# Mutating a minibinder against a DUF721 domain-containing protein

The target is the DUF721 domain-containing protein from Candidatus Moranbacteria bacterium RBG_13_45_13.

Target sequence: MKRIADLLNKKRNSRNSSDEIDEKTVESILFDFLGNEAGAVSRSDIKETKWKDYKFFIRASHPVVASEIWRRREKIMNGINERAGKEIIREIKVK

Starting binder: SLSDEEKAKYYREIMKDLDPEAFEFMAEKVREYEDYKLVIKVAIEQIKINAKKAKEKGDEKDYKGYLKVLKKFEKLLKEAEAQ

Computed backbone of the complex, before any changes:
């Protein structure tokens, strides 16, 4: 098992670098924060999210919802980065 | 779907916790949405309530901020009704 174990260890070490958080996970973290911090805002109030180039774009269903997300944007960004373990978002844009 | 009264109730539940800067953001975006006239009317009334609470707590910064944004929403309402 010595050679097989060596290969598995190499694959596992390689996968440590693939602990990248994908867009669905960022979206999930967003909804967790909204559920805890902005109780009236639900998943249906968020029409679109996009993560690109350290920017996280959030399009709300309504300007009232957009304003609630906007005022909490720093907390949302910090929460995402904390859970990611690194700075993956530097700006949240709300529409 | 929802009646204007049901929408207004929902909007007030969110707006009561908004600070003046969040209302400023709303003022800049509100015309992008179909029911913007209802939102403006509800915001004017809620901003007055929030301003009164800020004054009662001695929060002069927020009080002045709410008065400033109130003028913006009142201007938006006049423009919307002049169309």
């Amino acid at each position: 098992m010595k050679r097989i174990a060596d290969l598995l260890n190499k694959k596992r070490n390689s996968r440590n670098s693939s602990d990248e958080i994908d867009e669905k996970t960022v979206e999930s973290i967003l909804f967790d924060f909204l559920g805890n911090e902005a109780g009236a805002v639900s998943r249906s109030d968020i029409k679109e999210t996009k993560w690109k180039d350290y920017k996280f774009f959030i399009r709300a269903s309504h300007p009232v919802v957009a304003s609630e997300i906007w005022r909490r944007r720093e907390k949302i960004m910090n929460g995402i980065n904390e859970r990611a373990g690194k700075e993956i978002i530097r700006e949240i844009k709300v529409k | 779907s929802l009646s204007d009264e049901e929408k207004a109730k929902y909007y007030r539940e969110i707006m009561k916790d908004l600070d003046p800067e969040a209302f400023e953001f709303m003022a800049e975006k509100v015309r992008e949405y179909e029911d913007y006239k209802l939102v403006i009317k509800v915001a004017i009334e809620q901003i007055k309530i929030n301003a009164k609470k800020a004054k009662e707590k001695g929060d002069e910064k927020d009080y002045k901020g709410y008065l400033k944004v109130l003028k913006k929403f009142e201007k938006l309402l006049k423009e919307a009704e002049a169309q």

All structures and binding effects described here are computed predictions, not measurements.

## Design 1: I14M/E21K/F25Y

With I14M/E21K/F25Y, predicted affinity falls sharply from that of the starting binder. Originally, binder I14 rests against target A40, V64 and E68, E21 lies against target W70, and F25 covers target A66, S67, W70 and V94. The mutant has no reliable modelled pose, so the loss cannot be traced to any one mutation. The starting binder remains the current lead.

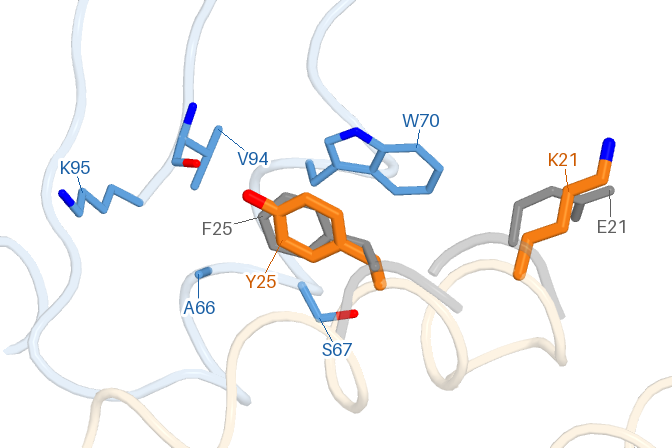
F25Y and E21K near target A66, S67, W70, V94 and K95, with old side chains in gray, new ones in orange and target residues in blue. Dashes in these pictures mark polar contacts in a single prediction; only those that persist from model to model count as bonds in the text.

## Design 2: Y11M/M15Y/D17E

Y11M/M15Y/D17E is much less likely to bind, by the model. In the current lead's first helix, Y11 hydrogen-bonds to target H62, both Y11 and M15 touch target V64, and D17 only grazes target R71. Methionine lacks the hydroxyl of Y11, and tyrosine may crowd position 15, but without a dependable pose these are guesses. All three mutations are dropped.

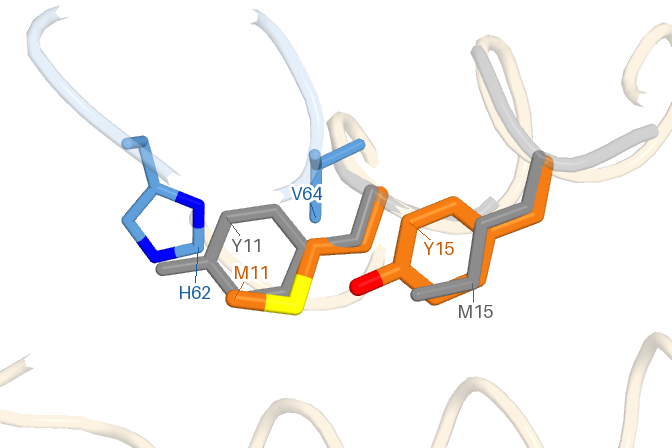
Y11M and M15Y beside target H62 and V64, with the variant laid onto the earlier design's pose.

## Design 3: Y10K

Y10K is predicted to stabilize the complex. The tyrosine in the binder's first helix hydrogen-bonds to target D45, whereas lysine forms a salt bridge with it. Pairing opposite charges plausibly explains the gain, and binder E13 also comes to rest on target A40. This design becomes the current lead.

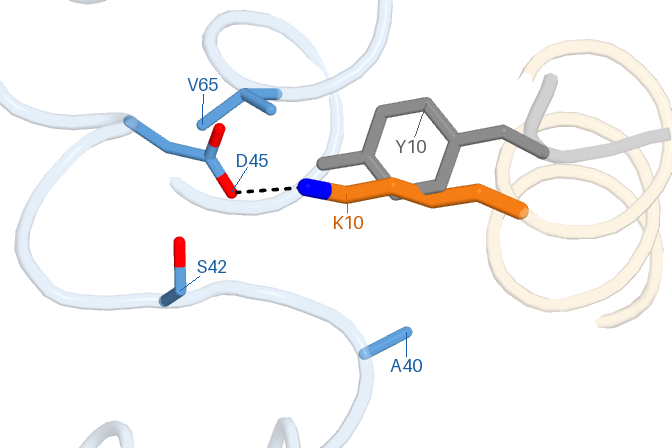
Y10K with target A40, S42, D45 and V65.

## Design 4: F25Y

Predicted affinity decreases with F25Y alone. The ring, on the binder's second helix, still lies against target A66, S67 and W70, but trades its packing on target V94 for a hydrogen bond to that residue's backbone. In this setting, the polar contact apparently does not repay the lost nonpolar one. The current lead keeps F25.

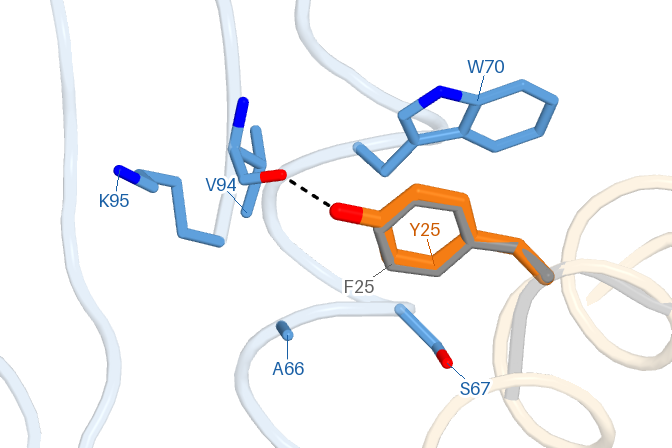
F25Y among target A66, S67, W70, V94 and K95.

## Design 5: I14L

I14L is expected to reduce affinity. Leucine still touches target A40 and V64 but loses isoleucine's contact with target E68. The two side chains are equal in size and similarly hydrophobic, so the position of the branch probably matters here. I14 stays.

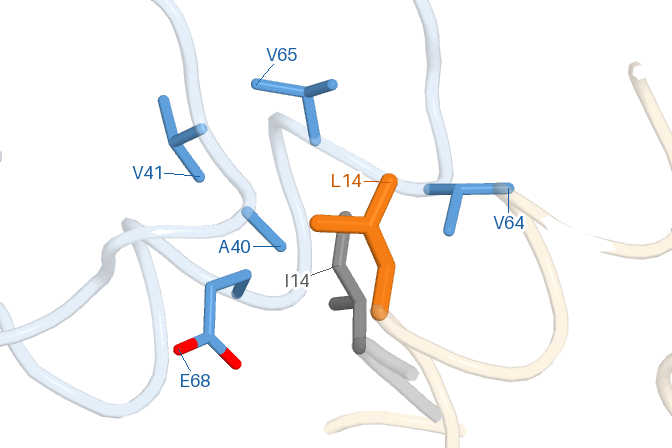
I14L with target A40, V41, V64, V65 and E68.

## Design 6: M26Y

M26Y is predicted to destabilize the complex severely. From the binder's second helix, methionine fits against P63, V64 and S67 at the start of a target helix. A rigid ring may not fit where that flexible chain does, though no trustworthy pose is available to show it. M26 is retained.

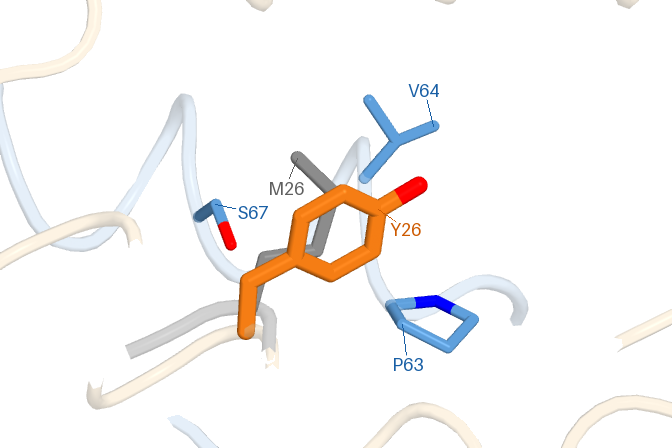
M26Y facing target P63, V64 and S67.

## Design 7: F25I

Predicted affinity falls steeply with F25I. The model cannot place this binder with confidence. Isoleucine is hydrophobic but shorter than phenylalanine, and it probably cannot replace the broad ring lying across target A66, S67, W70 and V94. The current lead is unchanged.

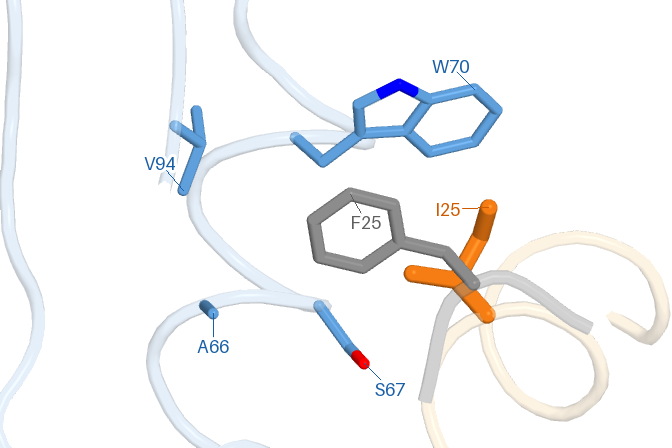
F25I with target A66, S67, W70 and V94.

## Design 8: L18F

With L18F, predicted affinity rises. In the loop between the binder's first two helices, leucine touches target S67 and R71. Phenylalanine keeps those contacts and extends to target V64 and E68, suggesting that the larger ring fills spare room along the target helix. F18 is carried forward alongside K10.

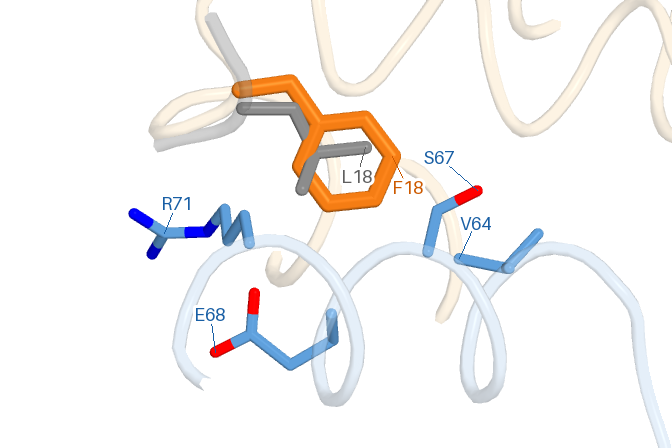
L18F against target V64, S67, E68 and R71.

## Design 9: K10W/M15W

K10W/M15W is expected to reduce affinity greatly. Tryptophan cannot make the salt bridge from binder K10 to target D45, and it is far bulkier than binder M15, which sits on target V64. Either change could be responsible, and no credible pose emerges to separate them. Neither is kept.

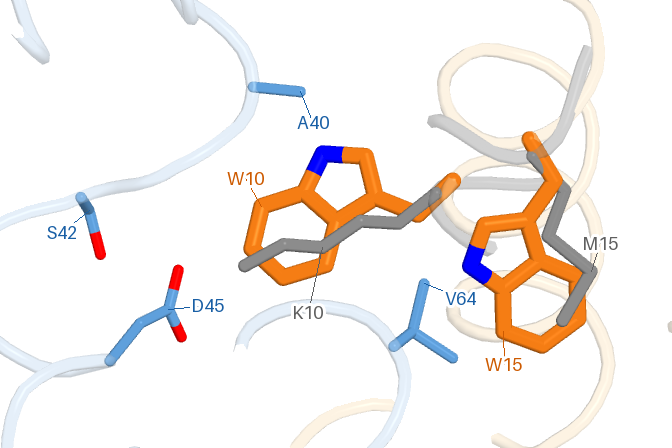
K10W and M15W near target A40, S42, D45 and V64, with the variant laid onto the earlier design's pose.

## Design 10: V39N

V39N makes the binder far less likely to bind, by the model. Valine in the binder's third helix contacts target P63 and V64, while asparagine gives this up for a backbone hydrogen bond with target H62. Elsewhere, binder I14 loses target E68, and binder A22 loses target S67 and R71. A polar group at this hydrophobic spot seems to unsettle the wider interface, so V39 stays.

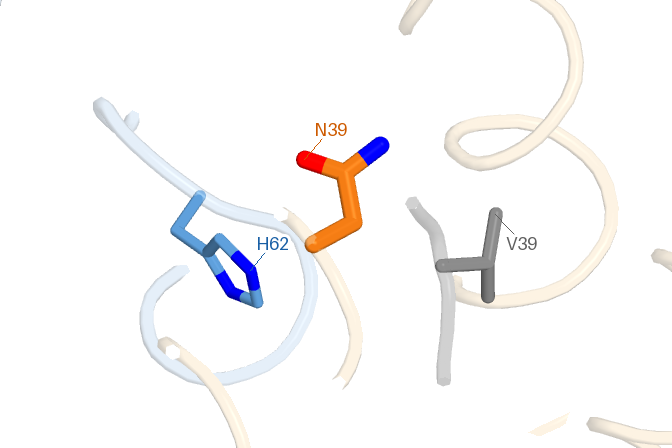
V39N beside target H62, with the old binder laid onto the new pose.

## Design 11: Y33L

Y33L leaves predicted affinity about the same. At this binder loop position, leucine keeps tyrosine's contacts with target H62 and P63 but not S61. Binder V39 also loses target V64, while binder K29 gains target P63 and K95. These shifts may cancel out, and the current lead keeps Y33.

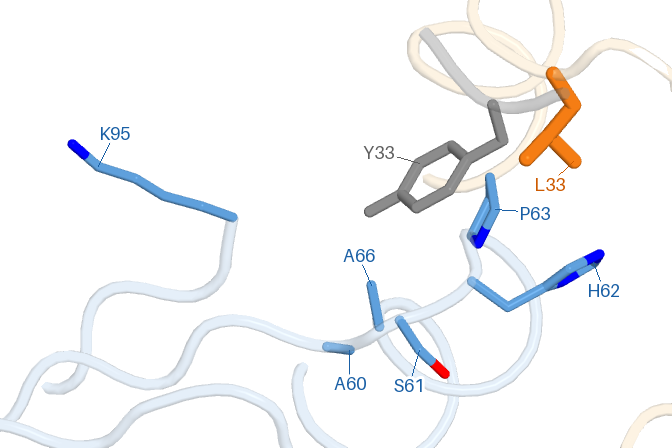
Y33L with target A60, S61, H62, P63, A66 and K95.

## Design 12: A22G

Predicted affinity decreases sharply with A22G. The backbone hydrogen bond to target S67 survives, but removing the methyl group ends the packing against target R71. Glycine also tends to loosen helices, so a less stable second helix in the binder may add to the cost. The mutation is discarded.

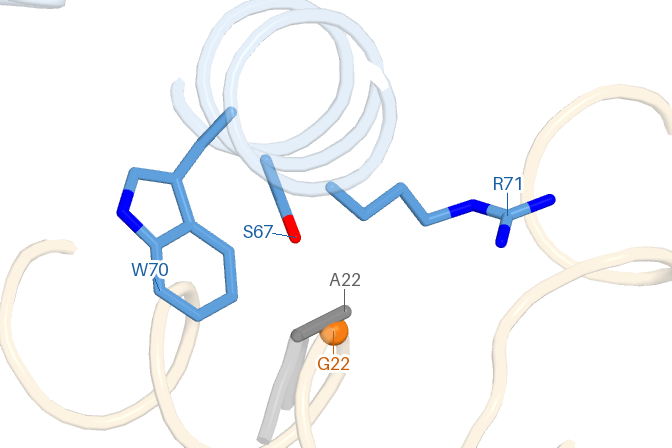
A22G near target S67, W70 and R71.

## Design 13: F18H/A22G

F18H/A22G is predicted to destabilize the complex strongly. Histidine touches and hydrogen-bonds to target S67 and E68, but loses phenylalanine's contacts with target V64 and R71. Binder G22 now only brushes target S67. Since A22G alone is already costly, histidine's own effect is unclear, but its hydrogen bonds do not rescue the pair. The current lead stands.

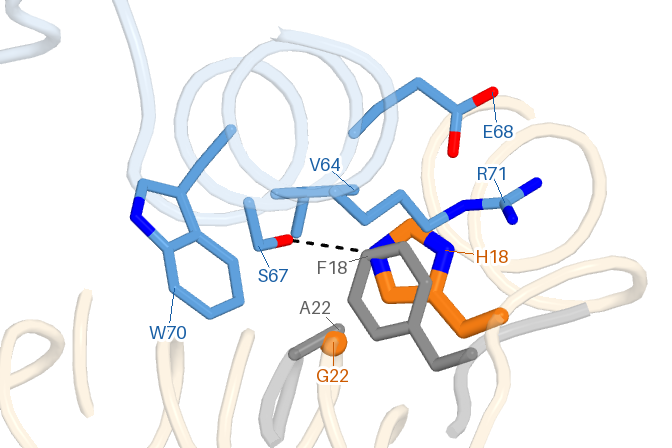
F18H and A22G with target V64, S67, E68, W70 and R71.

## Design 14: A22T/F25Y

Predicted affinity increases with A22T/F25Y. Threonine packs against target S67 and R71, replacing alanine's backbone hydrogen bond to S67 with a closer fit. Tyrosine keeps target S67 and W70 but leaves A66 and V94. Elsewhere, binder V30 gains target P63, and binder F18 loses target R71.

F25Y alone was unfavorable in design 4, which points toward threonine. However, that design also lacked F18, so the credit cannot be divided from this result. Both mutations enter the current lead.

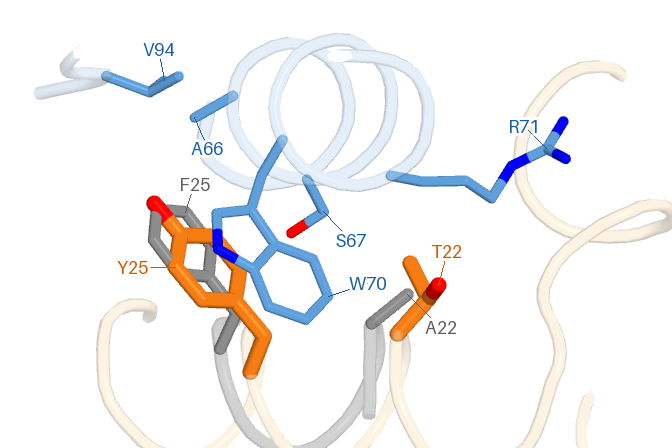
F25Y and A22T with target A66, S67, W70, R71 and V94.

## Design 15: Y25I

With Y25I, predicted affinity falls. Isoleucine still reaches target W70 but loses tyrosine's contact with target S67. Together with design 7, this suggests that binder position 25 needs an aromatic ring to span both residues. Y25 is retained.

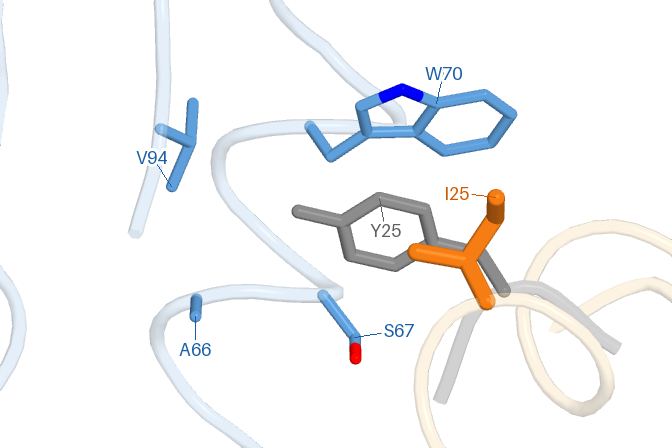
Y25I near target A66, S67, W70 and V94.

## Design 16: E21L/Y33E

E21L/Y33E has little effect on predicted affinity. Binder L21 hardly reaches target W70, which the glutamate lay against. Binder E33 keeps target H62 and P63 but loses tyrosine's contact with S61 and its hydrogen bond to the K95 backbone. Binder F18 regains target R71, and binder K29 replaces V39 on target P63, perhaps compensating. Neither mutation is adopted.

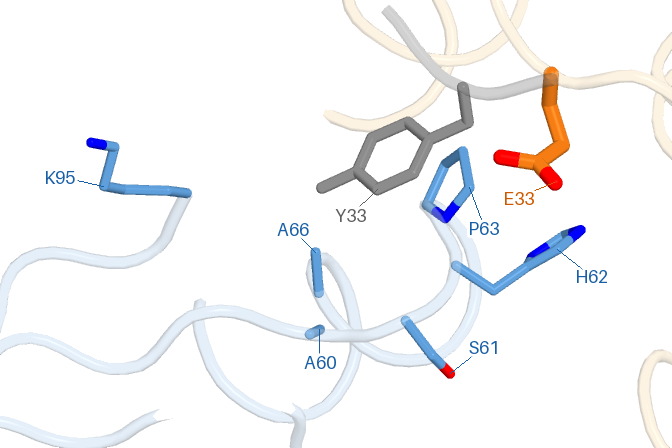
Y33E with target A60, S61, H62, P63, A66 and K95.

## Design 17: K10Y/Y36Q/K75E

K10Y/Y36Q/K75E is expected to enhance affinity. The restored binder Y10 gives up the salt bridge, but lies against target S42 and D45, hydrogen-bonding to the S42 backbone and to D45. Binder loop residue Q36 touches target P63, where Y36 had no lasting contact. Position 75, in the binder's fourth helix, makes no steady contact before or after.

Binder K29 and Y33 also gain hydrogen bonds to the backbones of target V94 and A60, respectively. Binder Y11 loses its hydrogen bond to target H62, and binder I14 leaves target A40. Lysine beat tyrosine in design 3, so the surroundings may matter, and no single mutation can take the credit. All three join the current lead.

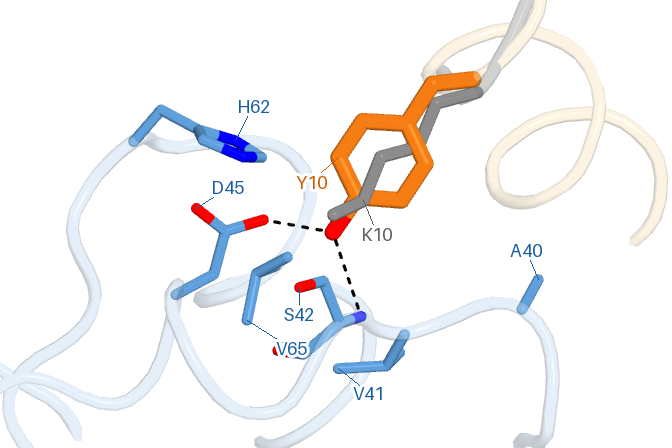
K10Y with target A40, V41, S42, D45, H62 and V65.

## Design 18: Y10E/Y33F

Y10E/Y33F brings a large decrease in predicted affinity. Binder E10 loses all steady target contact, possibly repelled by target D45, and binder E13 slips off target A40. Phenylalanine at binder position 33 still touches target S61, H62 and P63, but lacks the hydroxyl for bonding to the A60 and K95 backbones. Earlier tolerance at position 33 makes E10 the likelier cause, though it is not tested alone. Both are dropped.

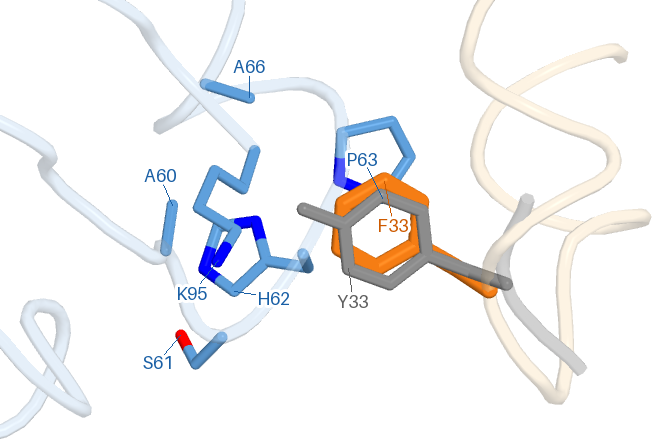
Y33F with target A60, S61, H62, P63, A66 and K95.

## Design 19: T22A

Predicted affinity decreases with the reversion T22A. Alanine keeps the contact with target R71 but loses threonine's packing on target S67. This isolates a benefit of threonine in the current lead, probably from filling the space more fully, and T22 stays.

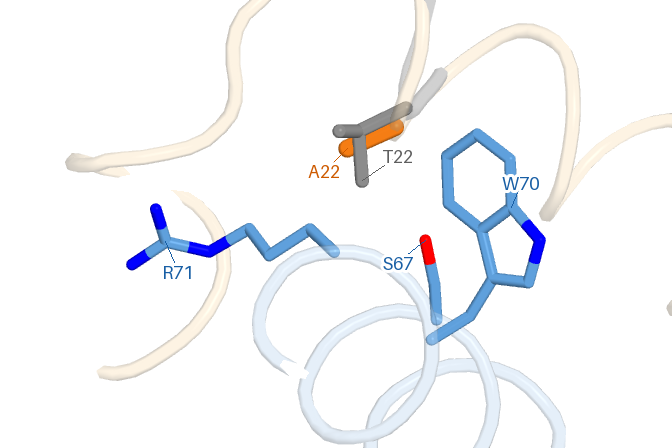
T22A beside target S67, W70 and R71.

## What this target wants from a binder

The best design overall is design 17, which differs from the start by L18F/A22T/F25Y/Y36Q/K75E. Its modelled interface is confident, and its predicted affinity is far higher than the starting binder's.

Final binder: SLSDEEKAKYYREIMKDFDPETFEYMAEKVREYEDQKLVIKVAIEQIKINAKKAKEKGDEKDYKGYLKVLKKFEELLKEAEAQ

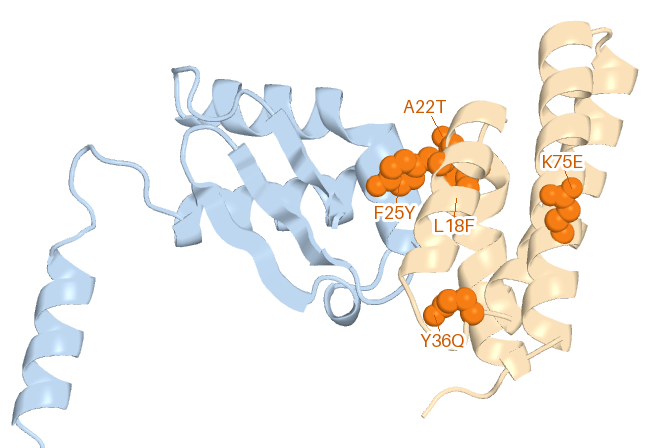
The whole final complex, with the target in pale blue, the binder in pale orange and side chains that differ from the start as orange spheres.

The predictions favor close packing along the target helix from P63 to R71. Around target P63 and V64, that means nonpolar side chains of moderate size: binder I14, M26 and V39, with M15 alongside. Further along, target S67, E68, W70 and R71 are best covered by phenylalanine at binder position 18, threonine at 22 and an aromatic ring at 25. Tyrosine at 25 is supported only in combination with F18 and T22.

At the edges, the predictions favor a partner for target D45 at binder position 10, either lysine or tyrosine depending on the rest of the design. Binder Y33 covers target S61 to P63 and bonds to nearby backbone, but this position appears more forgiving. The separate contributions of binder Q36 and E75 are unknown.

In the binder, the predictions argue against leucine at 14, glycine at 22, isoleucine at 25, tyrosine at 26 and asparagine at 39. Glutamate or tryptophan at 10 and large rings at 15 are also suspect, though seen only in combinations. Trading good packing for a new hydrogen bond is generally not favored along this target helix.